# Editing a minibinder against a universal stress protein

Let's begin with a phenylalanine, a flat, oily ring carried on a loop. It belongs to our target, a universal stress protein from Ornithinimicrobium, and we approach it with an 84-residue minibinder. Every structure and outcome here comes from computation, not from measurement at the bench.

Here is the target: MSADTPDRFESVLVALHPETSGRPLVDAAHRLLGGRGTLHLLSVLRVGEEETGGIDIARAEQALEQVATGARRDDVVVRWGVASTMGSTGEEIVDAARRLGVTAVVIGGSNRTRVGKFLMGSDAQAVLLTSPVPVLSVPR

And here is our starting binder: SLMEALEEIADAAEERGAPAVAVTKGGWGIIRAPYEDEEEEEEEAADVLLLAKPEPGESDEELLARNIAAYRLVYPDDEIVVLQ

Structure prediction before any mutation:
Amino acid sequence: MSADTPDRFESVLVALHPETSGRPLVDAAHRLLGGRGTLHLLSVLRVGEEETGGIDIARAEQALEQVATGARRDDVVVRWGVASTMGSTGEEIVDAARRLGVTAVVIGGSNRTRVGKFLMGSDAQAVLLTSPVPVLSVPR
Amino acid sequence: SLMEALEEIADAAEERGAPAVAVTKGGWGIIRAPYEDEEEEEEEAADVLLLAKPEPGESDEELLARNIAAYRLVYPDDEIVVLQ
């Protein structure tokens, strides 16, 4: 077999809304990893728009650390971090994916059921349209 | 466009009376559209697996195959329909 296209991903970035458990997203990422690799957990805070919606960096880091603890698996390295941006959260997610060299990105989907009736959020759309690697959007 | 593909798959789910999972034209994505009944107000997000653009030299068939493989890592039991 000369082809070396793996049927799993070696490094997955999960973008989590601050102070959420992110359990469905982390579970999906573990399935993409196939039980081995690197899981990167990222929360992005927007600066300059009502001060990130009332969430400060310390609280975001504490919440993300708890998610990271629950995400540990024997053969999976878990890394995590909080970033802030004055611009687009979606662009920061894509920039992080490039910097970390991830092979896939997982984001949260909207709770909208009729695509033409409800708009996809601008951050999710930016990630889906500009990511250099596959993007999986999962419910909640 | 992505929004056109999402609408087409949502229409397919309504015609089936059941959730639909379909491959986009060109193979760049797999989209899961839930189904809701007419008095249902519950909204469920569409699951979107928007895969990266083809690598240089990658055919549509090769892109489709790896996108299906990636989707099945997460949702191994879903039936996937190819929309033409």
């Amino acid at each position: 077999m000369s082809a070396d296209t793996p049927d799993r991903f070696e490094s997955v970035l999960v973008a989590l809304h601050p102070e959420t458990s992110g359990r469905p997203l982390v579970d999906a990422a573990h399935r993409l990893l196939g039980g081995r690799g690197t899981l990167h957990l990222l929360s992005v805070l927007r600066v300059g728009e009502e001060e990130t919606g009332g969430i400060d960096i310390a609280r975001a880091e504490q919440a993300l650390e708890q998610v990271a603890t629950g995400a540990r698996r024997d053969d999976v390295v878990v890394r995590w971090g909080v970033a802030s941006t004055m611009g687009s959260t979606g662009e920061e997610i894509v920039d992080a994916a490039r910097r970390l060299g991830v092979t896939a990105v997982v984001i949260g989907g909207s709770n909208r059921t009729r695509v033409g009736k409800f708009l996809m959020g601008s951050d999710a759309q930016a990630v889906l349209l500009t990511s250099p690697v596959p993007v999986l959007s999962v419910p909640r | 466009s992505l929004m056109e593909a999402l609408e087409e798959i949502a229409d397919a789910a309504e015609e089936r009376g059941a959730p639909a999972v379909a491959v986009t034209k060109g193979g760049w994505g797999i989209i899961r559209a839930p189904y809701e009944d007419e008095e249902e107000e519950e909204e469920e997000a569409a699951d979107v697996l928007l895969l990266a653009k083809p690598e240089p030299g990658e055919s549509d068939e090769e892109l489709l195959a790896r996108n299906i493989a990636a989707y099945r890592l997460v949702y191994p039991d879903d039936e996937i329909v190819v929309l033409q």

Each step makes one edit to the current lead, the best design so far.

## V74E

With V74E, the binder's predicted hold on the target loosens sharply. In the binder's second helix, V74 nestles against the target's A28, R31, L32 and L136, with a backbone hydrogen bond to R31. Glutamate leaves no reliable pose, probably because a charge is costly to bury among mostly nonpolar neighbours.

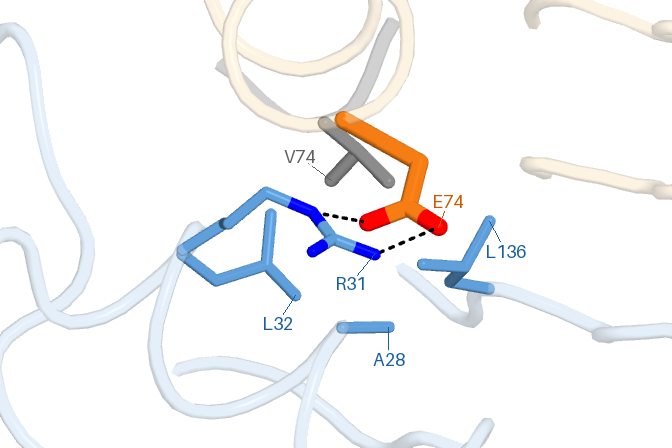
V74E, with the old side chain gray, the new one orange, and target residues A28, R31, L32 and L136 blue. Throughout, dashed lines are the polar contacts of just the one model drawn; the description keeps to bonds found in a majority of the models.

## V48Q

Taken on its own, V48Q appears to strongly disfavor modelled binding. V48, in the binder's third strand, only grazes the target's L136 and S137, yet the glutamine variant cannot be placed with confidence. Perhaps valine's preference for strands matters more than its direct contacts.

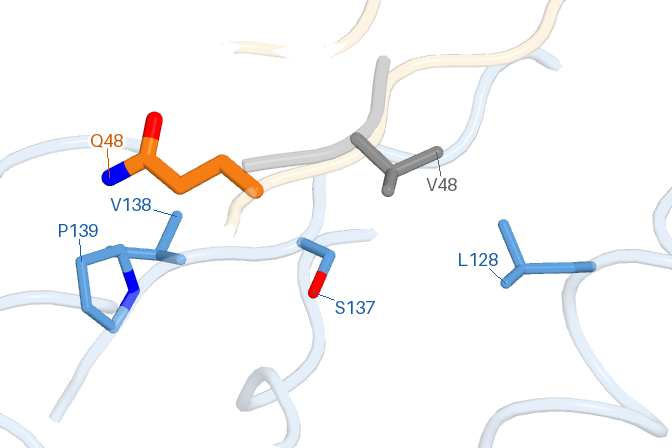
V48Q beside target residues L128, S137, V138 and P139.

## V48F

Owing to V48F, the predicted complex weakens. Valine's light touch on the target's L136 and S137 again gives way to an uncertain pose. The oily ring costs less than glutamine, but together they suggest a need for something both nonpolar and compact.

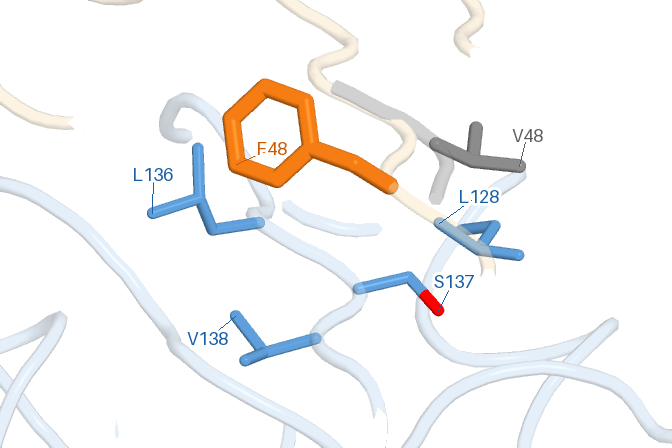
V48F with target residues L128, L136, S137 and V138.

## L73M

Computed affinity after L73M stands far below that of the current lead. From the binder's second helix, L73 rests against the target's D7, R8, F9 and L32. Methionine is also hydrophobic, but gives no dependable pose, so leucine's branched shape may matter.

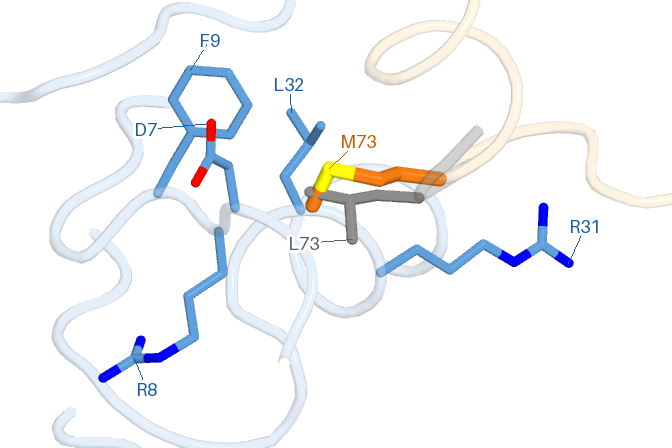
L73M among target residues D7, R8, F9, R31 and L32.

## A45D

Predicted affinity for the A45D variant goes up. This binder loop position just brushes the target's R112 both before and after, so contacts alone don't explain the gain. Longer-range attraction between aspartate and arginine is plausible. We carry A45D forward in the current lead.

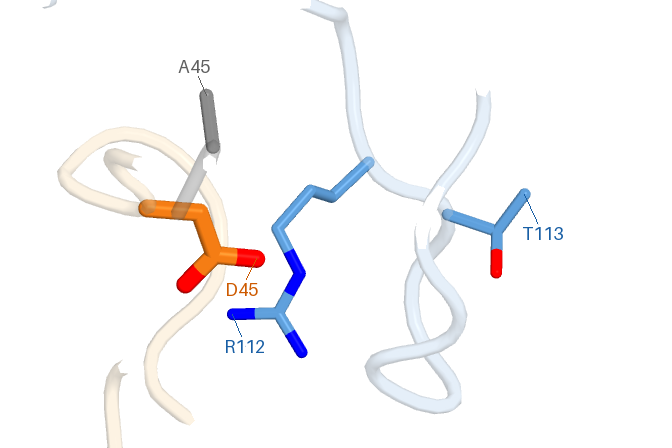
A45D near target residues R112 and T113, with the old binder laid onto the new pose.

## L73G

With L73G, the modelled grip on the target becomes much looser. In the current lead, L73 meets the target's D7, F9 and L32. Glycine yields no trustworthy pose, presumably because it removes that fitted side chain, and it may also unsettle the helix.

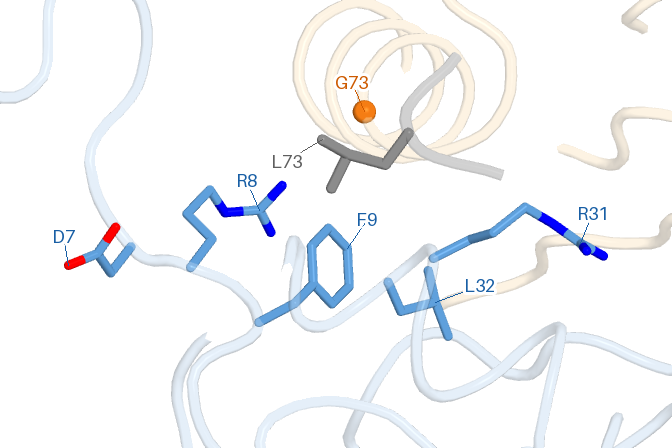
L73G with target residues D7, R8, F9, R31 and L32.

## L51M

By itself, L51M appears to disfavor predicted binding. Either residue, in the binder's third strand, leans on the target's L128 and shares a backbone hydrogen bond with its V135. The binder's A69 even gains contact with the target's T5. These contacts don't account for the loss, though methionine's flexibility might.

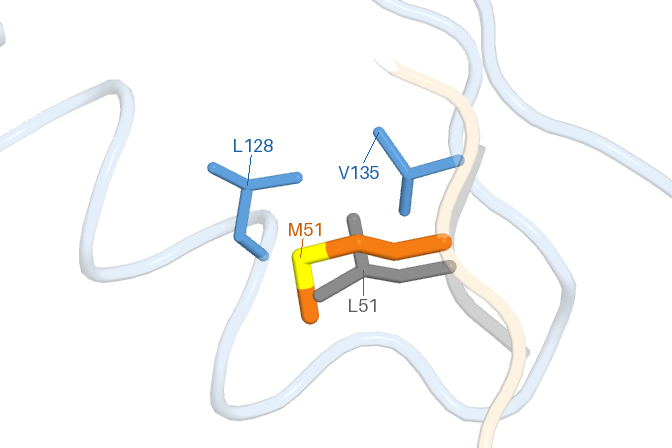
L51M beside target residues L128 and V135.

## A52V

As a result of A52V, the computed complex weakens. Alanine, at the end of the binder's third strand, sits against the target's P134, and so does valine. The extra bulk finds no new partner and may crowd a close fit.

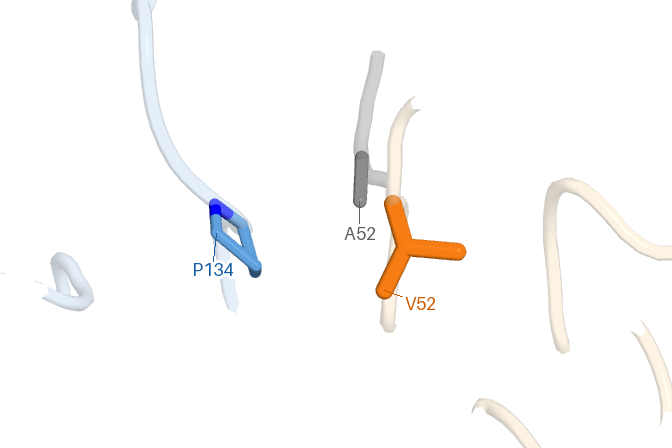
A52V next to the target's P134.

## L50P

Expected affinity after L50P falls far short of the current lead's. L50 lies against the target's L136, whereas the proline variant has no convincing placement. Losing leucine's packing is a likely cause, and proline may also distort the binder's third strand, which pairs with a target strand.

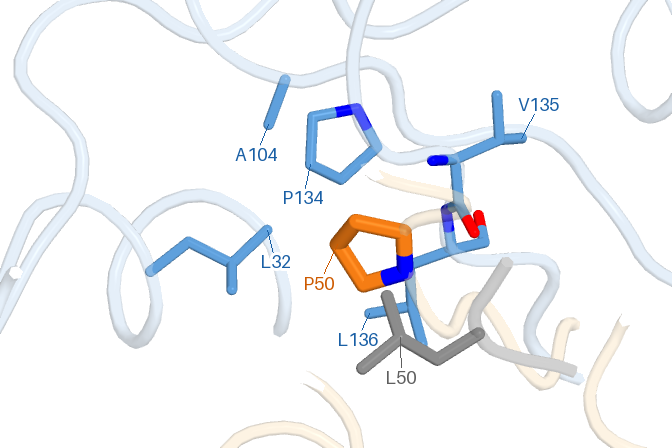
L50P laid onto the earlier design's pose, with target residues L32, A104, P134, V135 and L136.

## A33L

Predicted affinity for the A33L variant stays about the same. This binder loop residue trades a faint contact with the target's F118 for a faint one with its R112. Neither seems to contribute much, and we keep alanine.

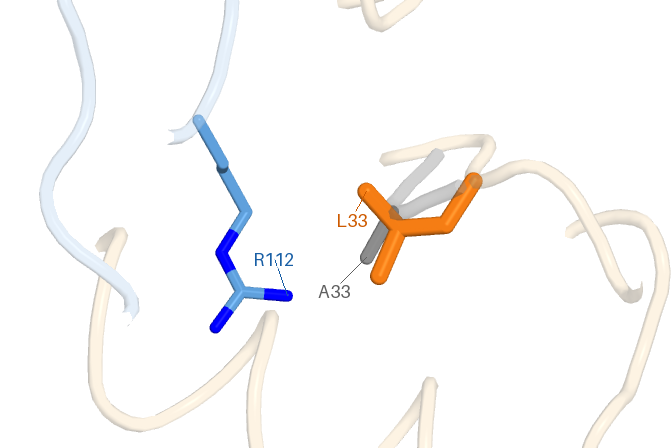
A33L near the target's R112, with the old binder superimposed on the new pose.

## L6Q

With L6Q, the binder's computed hold slackens greatly. L6, in its first helix, presses on the target's F118, our opening phenylalanine. With glutamine the pose becomes uncertain, suggesting that a polar amide is a poor replacement for hydrocarbon against this ring.

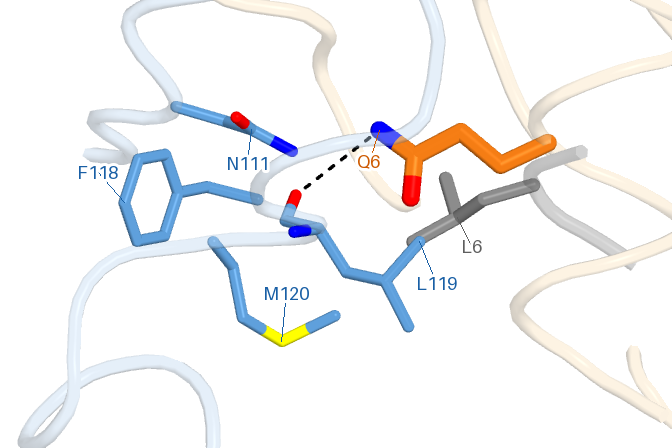
L6Q with target residues N111, F118, L119 and M120.

## A70N

Taken alone, A70N appears to work against binding in the prediction. Both residues reach the target's F9 from the binder's second helix, but with asparagine, the binder's L73 loses the target's D7 and L32. The larger, polar side chain may nudge the helix out of position.

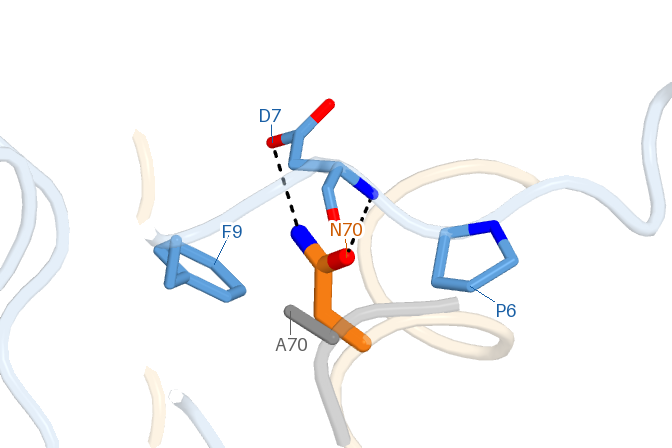
A70N beside target residues P6, D7 and F9.

## A33F

Owing to A33F, the modelled complex loses strength. Alanine skims the target's F118, while phenylalanine finds no lasting partner, and the binder's L73 loses the target's D7. Since leucine is tolerated here, the rigid ring may exceed what this loop accommodates.

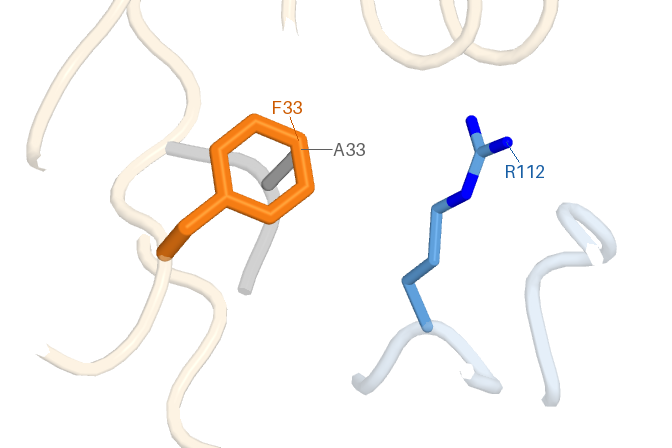
A33F near the target's R112, with the old binder overlaid on the new pose.

## R66V

Predicted affinity after R66V stands below that of the current lead. R66, in the binder's second helix, lightly touches the target's P6 and P134. Valine settles more firmly on P6 but leaves P134, and its weaker taste for helices may outweigh the closer contact.

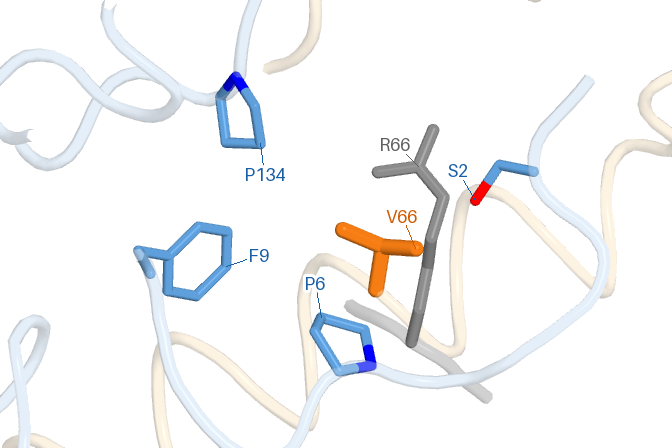
R66V with target residues S2, P6, F9 and P134.

## L50R

Computed affinity for the L50R variant drops steeply. Leucine's contact with the target's L136 gives way to a pose we cannot trust. Arginine and proline differ greatly, so their shared result points to a need for nonpolar packing from a regular strand.

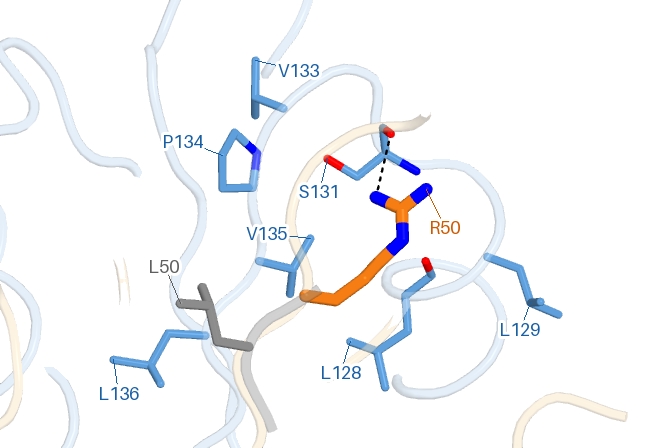
L50R with target residues including L128, P134, V135 and L136.

## A52H

With A52H, the predicted hold loosens dramatically. Histidine keeps alanine's contact with the target's P134 and also reaches its F9. Yet it fares worse than valine, suggesting that the penalty here grows with size, even when contacts are added.

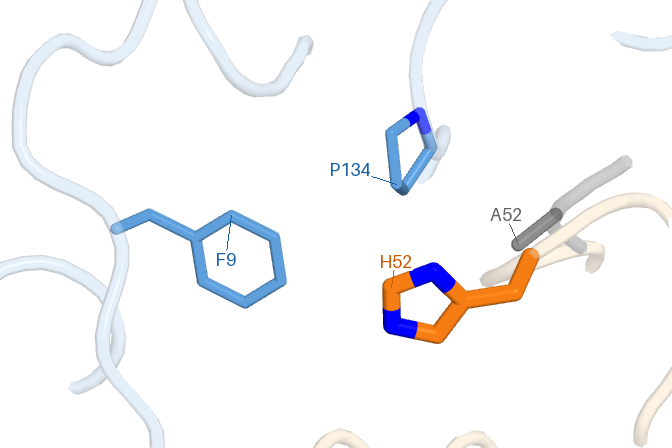
A52H beside target residues F9 and P134.

## K25P

On its own, K25P appears to strongly favor modelled binding. Neither lysine nor proline in this binder loop keeps in touch with the target. Elsewhere, though, the binder's E44 now meets the target's P139, its D47 forms a salt bridge with the target's R112, and its K53 hydrogen-bonds to the backbone of the target's L128. The binder's V74 loses the target's L136.

Proline restricts backbone motion, so it may act indirectly, favoring a binder shape that seats better. We carry K25P forward.

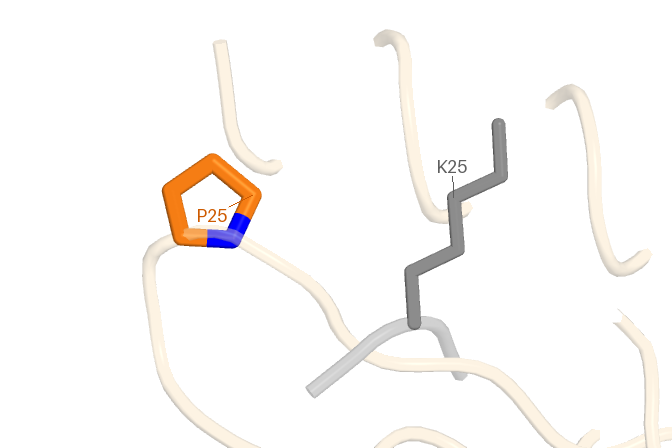
K25P, with the old binder laid onto the new pose and no target residue near enough to draw.

## A45D+K25P

Our best design overall is A45D+K25P, predicted to bind far better than the start.

Here is its sequence: SLMEALEEIADAAEERGAPAVAVTPGGWGIIRAPYEDEEEEEEEDADVLLLAKPEPGESDEELLARNIAAYRLVYPDDEIVVLQ

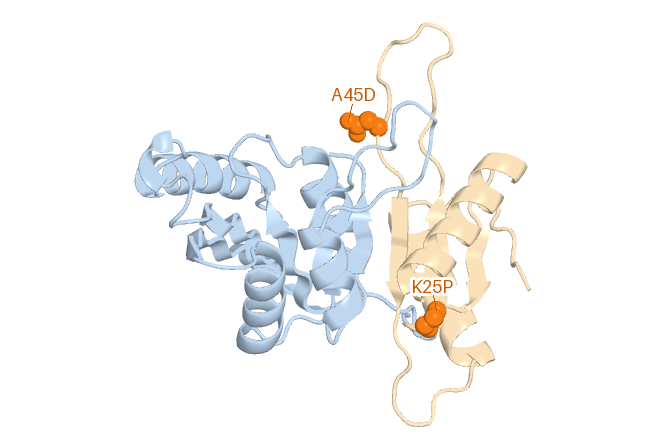
The whole complex, with the target pale blue, the binder pale orange, and the A45D+K25P side chains as orange spheres.

So what does this target want? The predictions favor a binder strand that pairs with the target's own, L49 and L51 making backbone hydrogen bonds to the target's S137 and V135. Along that strand they prefer compact valine at 48, leucine at 50 and 51 against the target's L136 and L128, and small alanine at 52 against its P134.

They also favor fitted nonpolar side chains on the binder's helices: L6 on the target's F118, and A70, L73 and V74 on the patch around its F9 and L32. In the binder's loops, they favor aspartate at 45 near the target's R112, and proline at 25, away from the interface.

What they discourage is charge or polarity on the oily patches, added bulk at binder positions 48, 52 and 70, a ring at 33, valine at 66, and proline in the pairing strand. Even methionine is predicted to be a poor substitute for the binder's leucines at 51 and 73.